# An antibody Fv against a Lactobacillus rhodanese domain

The target was a rhodanese domain-containing protein from Lactobacillus, of which the sequence shown may be a single domain.

Target sequence: MTAISIKDINRHLNGSSNCYIIDVRSPVEFATGHIPKSINFPLDELHNFKFPKHHSYLFICNNGKRAKAAYKHLKEMGYSYIFHVKENIFSWSGQLSYDF

Starting Fv: VH: QVQLPESGPRLVKPSETLSLTCSVSGEISPDYLVLDTWIRQHPGKGLEWIGNIFDNGRSNYSPSLKTRLTISIDTSKNQFYLRLNSATAADTAVYYCARTWRDKYASPYDQGIKEVWGQGTTVTVSS VL: DIVMTQSPLSLPVTPGEPASISCRSSQSLQSSDGKNRLDWYLQKPGQSPQLLIYLASKRASGVPDRFSGSGSGTYFTLKISRVEAEDVGVYYCMQALVYPSTFGQGTKVEIK

The site comprised the target's helical residues V28, A31, T32 and F90, the loop from P36 to I39, and the tail from Q95 to F100 that ends the sequence. Numbering runs sequentially along each chain and follows no antibody scheme.

Nothing was tested at the bench: all structures and effects on binding were computed. Each trial was built on, and compared with, the best design so far, called the reference.

## The pocket for target F100

Trial 1, VH L35Y + VH R102Q + VL A96S, was predicted to impair binding severely. VH L35 and R102 had flanked target F100, with R102 also hydrogen-bonding to the backbone of target D99, while VL A96 had grazed target Y98. The mutant could not be placed reliably. Tyrosine may have crowded the pocket, or glutamine may have fallen short of the tail.

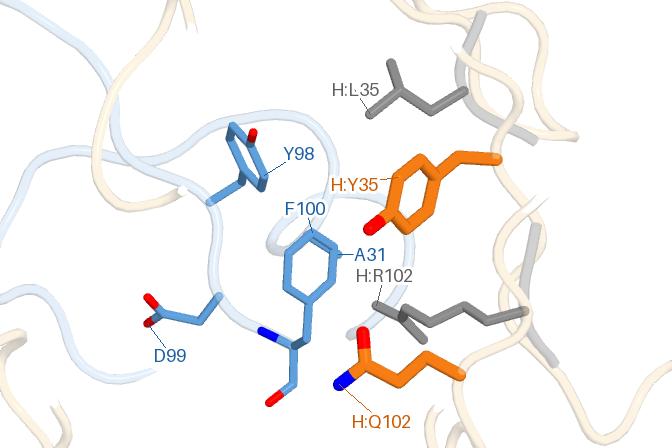
VH R102Q and VH L35Y near target A31, Y98, D99 and F100, with old side chains gray, new ones orange and target residues blue. The close-ups each come from a single predicted structure, whose polar contacts are dashed; a bond that most other predictions lack is treated as absent in the text.

Trial 2, VH R102V + VL R37K + VL S101M, ranked far worse. It changed the VH R102 backbone bond partner, the CDR-L1 arginine that formed a salt bridge with target D99, and the CDR-L3 serine that hydrogen-bonded to target Y98. The resulting structure was too uncertain to read, though valine and methionine are poor substitutes for polar side chains.

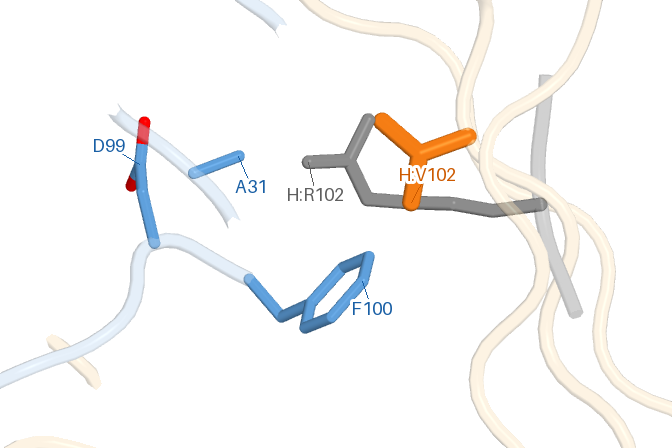
VH R102V near target A31, D99 and F100.

## CDR-L3 and the heavy-chain loops along the tail

Trial 3, VH D110R + VL L97Y + VL Y99F, was predicted to improve binding and became the reference. VH R110 reached target F100 and bonded to its backbone, where aspartate had made no lasting contact. Removing an acid near the acidic tail may have helped. VL Y97 kept the backbone bond to target S97 but lost that to Y98. VL F99 preserved the backbone bonds to target Q95 and L96, and VH N56 gained a hydrogen bond to target T32.

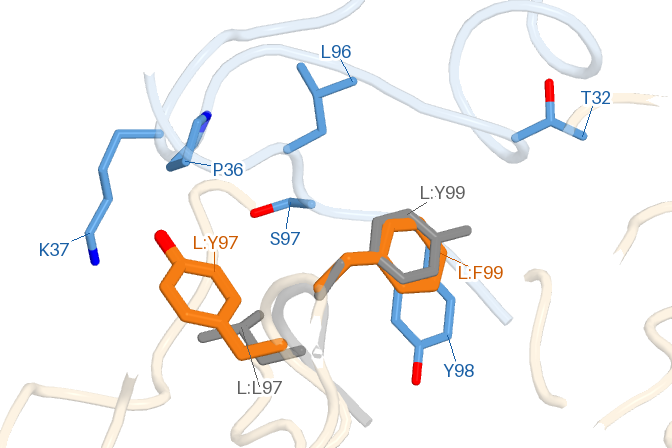
VL Y99F and VL L97Y near target T32, P36, K37, L96, S97 and Y98.

Trial 4, VH L35I + VL V98L, was a predicted loss. VH I35 still met target F100, but VH R110 let go of it. The longer VL L98 stayed against target Q95 and S97 while trading L96 for P36. Shape may therefore matter even among similar hydrophobic residues.

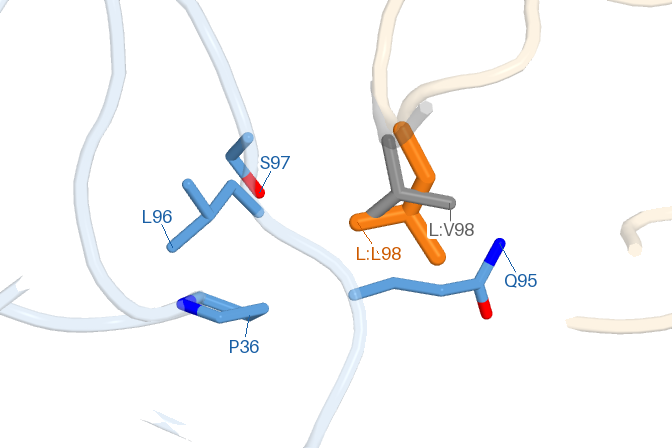
VL V98L near target P36, Q95, L96 and S97.

With VH L35P + VH T100V, trial 5 was predicted to bind much more weakly. Both new residues still touched target F100, but VH L33 no longer did, and the hydrogen bonds from VH N56 and R102 disappeared. Proline may have distorted CDR-H1 and its surroundings.

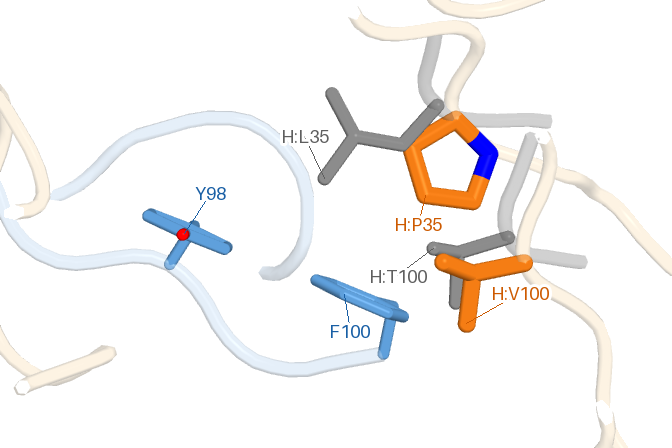
VH L35P and VH T100V near target Y98 and F100.

In trial 6, VH Y109F + VH R110G was predicted to be tolerated, leaving the ranking about level and the reference unchanged. These CDR-H3 positions lost their contacts with target D99 and F100, respectively, which suggested that neither contact was essential.

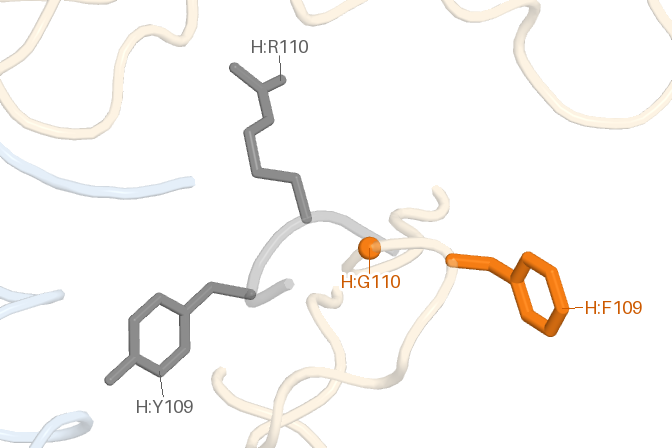
VH R110G and VH Y109F, with the old binder laid onto the new pose and no target residue close enough to draw.

Trial 7 combined VH R102K + VL F99Y and ranked far worse. Lysine kept arginine's contacts and added a salt bridge to target D99, while the restored tyrosine bonded to the backbone of target T32. Meanwhile, VH N56 lost its bond to T32, VH R110 its bond to F100, and VH K104 its contact with V28. These exchanges did not clearly explain so large a drop.

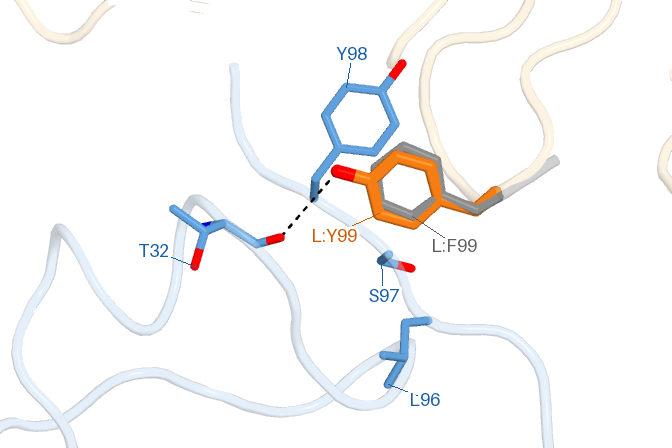
VL F99Y near target T32, L96, S97 and Y98.

## Target D99 and the rim of the site

Trial 8, VH R110D + VL R37D, was predicted to be damaging. The salt bridge from VL R37 to target D99 vanished, as did VH R110's contacts with F100. Both mutations put negative charge near an acidic tail that already had VL D33 beside it, so repulsion probably contributed.

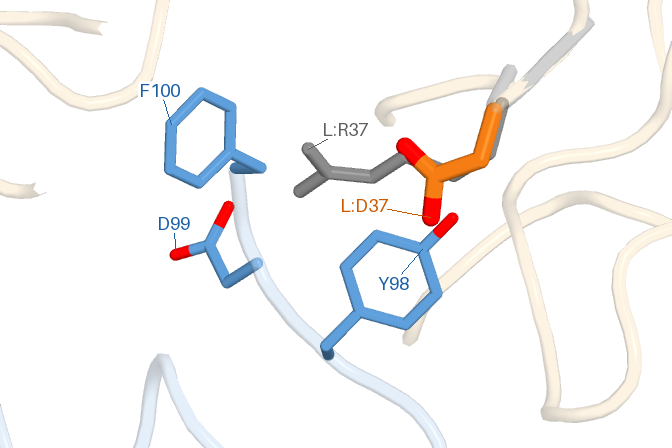
VL R37D near target Y98, D99 and F100.

For trial 9, VH N56S + VH R58Y + VL V98L brought a large predicted loss. In CDR-H2, the shorter serine gave up the hydrogen bond to target T32, while tyrosine took over arginine's contact with target F90. VL L98 again exchanged target L96 for P36.

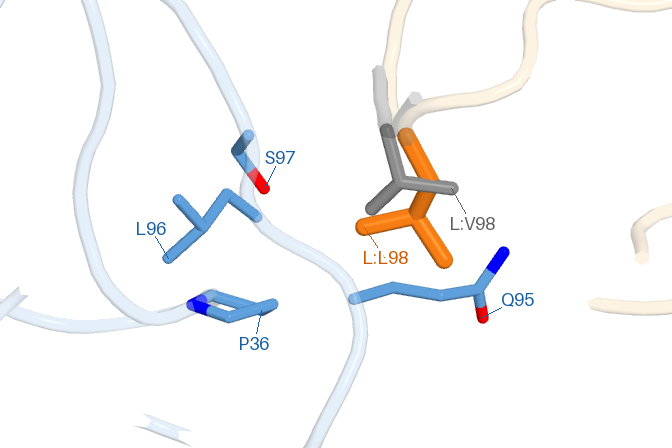
VL V98L near target P36, Q95, L96 and S97.

Trial 10, VH R110K + VL R37H + VL V98H, ranked worse. Lysine only brushed target F100, and neither histidine held a stable contact. The D99 salt bridge and valine's packing against target Q95 to S97 were gone, along with VL Y97's backbone bond to S97. Histidine, mostly neutral and fairly polar, seemed suited to neither job.

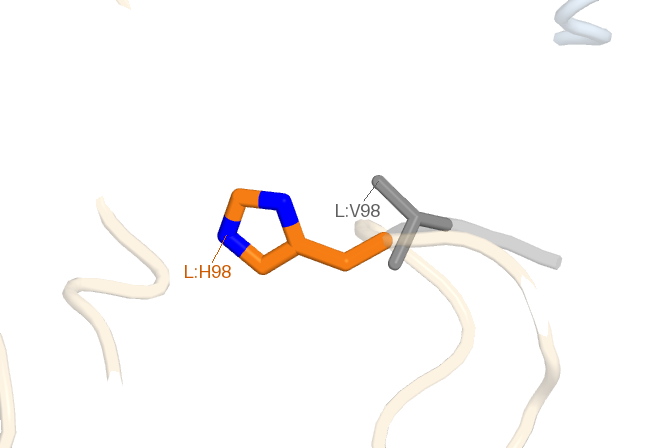
VL V98H, with the old binder laid onto the new pose and no target residue close enough to draw.

## Side chains facing target S97 to F100

Trial 11, VH L33W + VL Y97W + VL F99H, was predicted to weaken binding greatly. VH L33 had rested against target F100, and the VL residues had held target Q95 to S97 through their backbones. No dependable complex emerged, so crowding by the tryptophans remained only a guess.

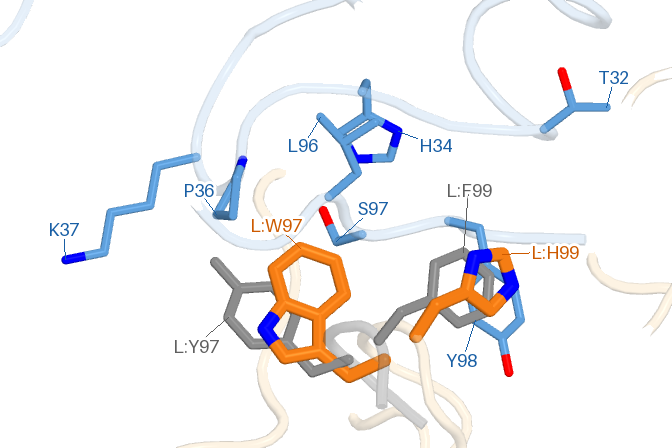
VL F99H and VL Y97W near target T32, H34, P36, K37, L96, S97 and Y98.

Trial 12, VH T100A + VL K35R, was predicted to be advantageous and was carried forward. Alanine kept threonine's contact with target F100, VL position 35 had no persistent contact before or after, and VH R110 drew away from F100. A smaller, nonpolar residue may have suited the phenyl ring, but the contacts did not account for the gain.

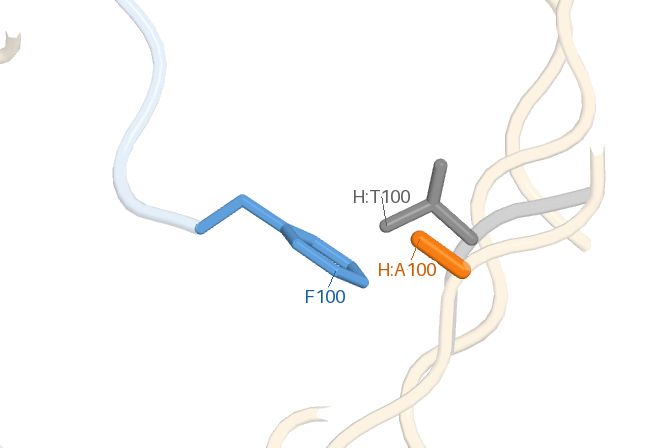
VH T100A beside target F100.

With VH Y109P + VL S101N, trial 13 was predicted to bind more tightly and became the reference. VH position 109 stayed clear of the target. VL N101 retained serine's hydrogen bond to target Y98 and also lay against that residue, while VL A96 gained a backbone bond to it. A closer fit around Y98 was a plausible cause, though proline may also have stiffened CDR-H3.

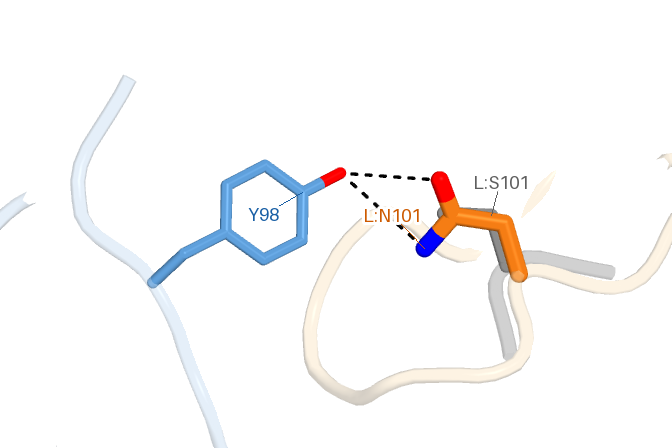
VL S101N beside target Y98.

Trial 14, VH V34L + VL R35Q + VL F99V, was predicted to impair binding. VH position 34 still only grazed target F100, and glutamine gave up a faint contact with target D99. VL V99 kept its backbone bonds and its contact with target Y98, but VL A96 lost its bond to Y98 and VL V98 left L96. New heavy-chain contacts with Y98 and F100 apparently did not compensate.

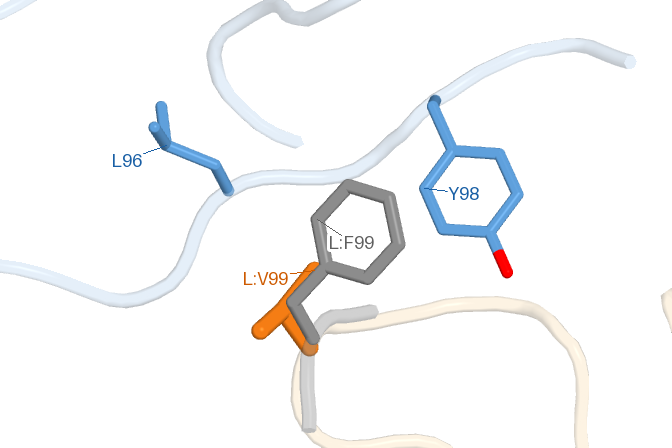
VL F99V near target L96 and Y98.

Trial 15, VH N56L + VL Y97V + VL F99V, ranked far worse. Leucine could not make asparagine's hydrogen bond and merely skimmed target T32 and V28. Both valines kept their backbone bonds, yet VL A96 and V98 lost the same contacts as in trial 14, and VH L33 left T32. Backbone pairing alone seemed insufficient.

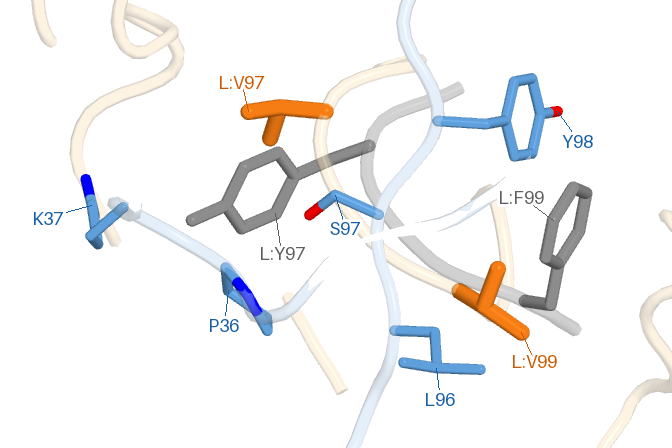
VL F99V and VL Y97V near target P36, K37, L96, S97 and Y98.

In trial 16, VH R102L + VL A96P gave a steep predicted loss. Leucine stayed against target F100 but could not bond to the D99 backbone. Proline lost the backbone bond to target Y98, and VH A100 slipped off F100. Although VL Y97 regained a backbone bond to Y98, the lost polar contacts probably mattered more.

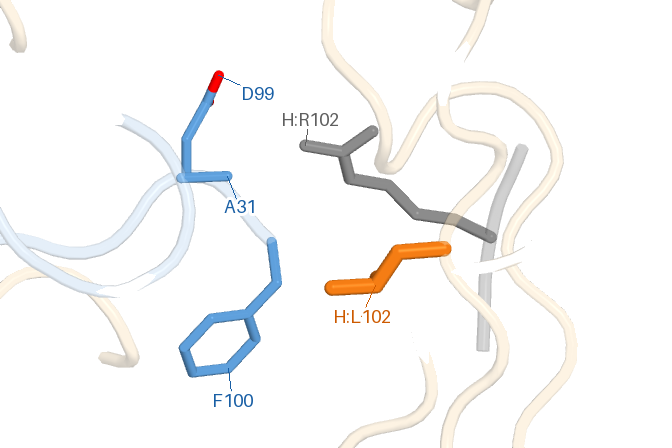
VH R102L near target A31, D99 and F100.

## The final design

The best design came from trial 13. It ranked far better than the start and had a confidently predicted interface. It carried VH T100A + Y109P + D110R and VL K35R + L97Y + Y99F + S101N.

Final Fv: VH: QVQLPESGPRLVKPSETLSLTCSVSGEISPDYLVLDTWIRQHPGKGLEWIGNIFDNGRSNYSPSLKTRLTISIDTSKNQFYLRLNSATAADTAVYYCARAWRDKYASPPRQGIKEVWGQGTTVTVSS VL: DIVMTQSPLSLPVTPGEPASISCRSSQSLQSSDGRNRLDWYLQKPGQSPQLLIYLASKRASGVPDRFSGSGSGTYFTLKISRVEAEDVGVYYCMQAYVFPNTFGQGTKVEIK

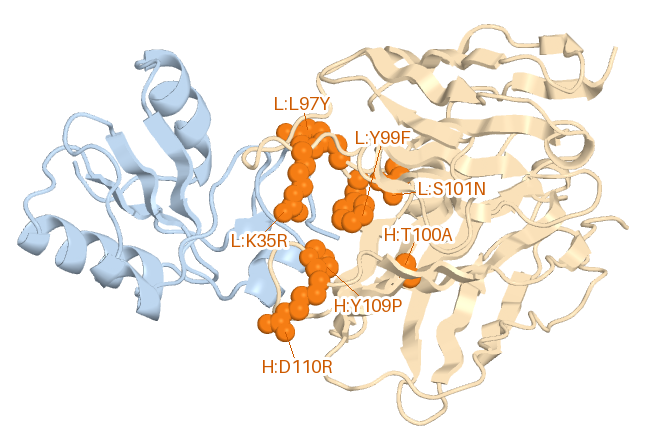
The whole final complex, with the target pale blue, the binder pale orange and side chains that differ from the start as orange spheres.

## What the target wants from a binder

No mutation was tried alone, so preferences at single positions are inferences. The predictions favored enclosing target F100 with VH L33, L35, F54 and I113, plus a small residue at VH 100. They favored arginine at VH 102 for the backbone of target D99, and at VL 37 for its carboxylate. Every trial that replaced either arginine ranked worse, even with lysine. Arginine at VH 110 appeared dispensable.

Along target Q95 to Y98, the predictions favored CDR-L3 backbone bonds, with tyrosine at VL 97, a compact valine at 98, phenylalanine at 99 and asparagine at 101. At the rim, they favored VH N56 as a polar partner for target T32.

They argued against added acid near target D99, bulky aromatics at VH 33 or 35, proline at VH 35 or VL 96, and hydrophobic replacements for the side chains that hydrogen-bond to target T32 and D99.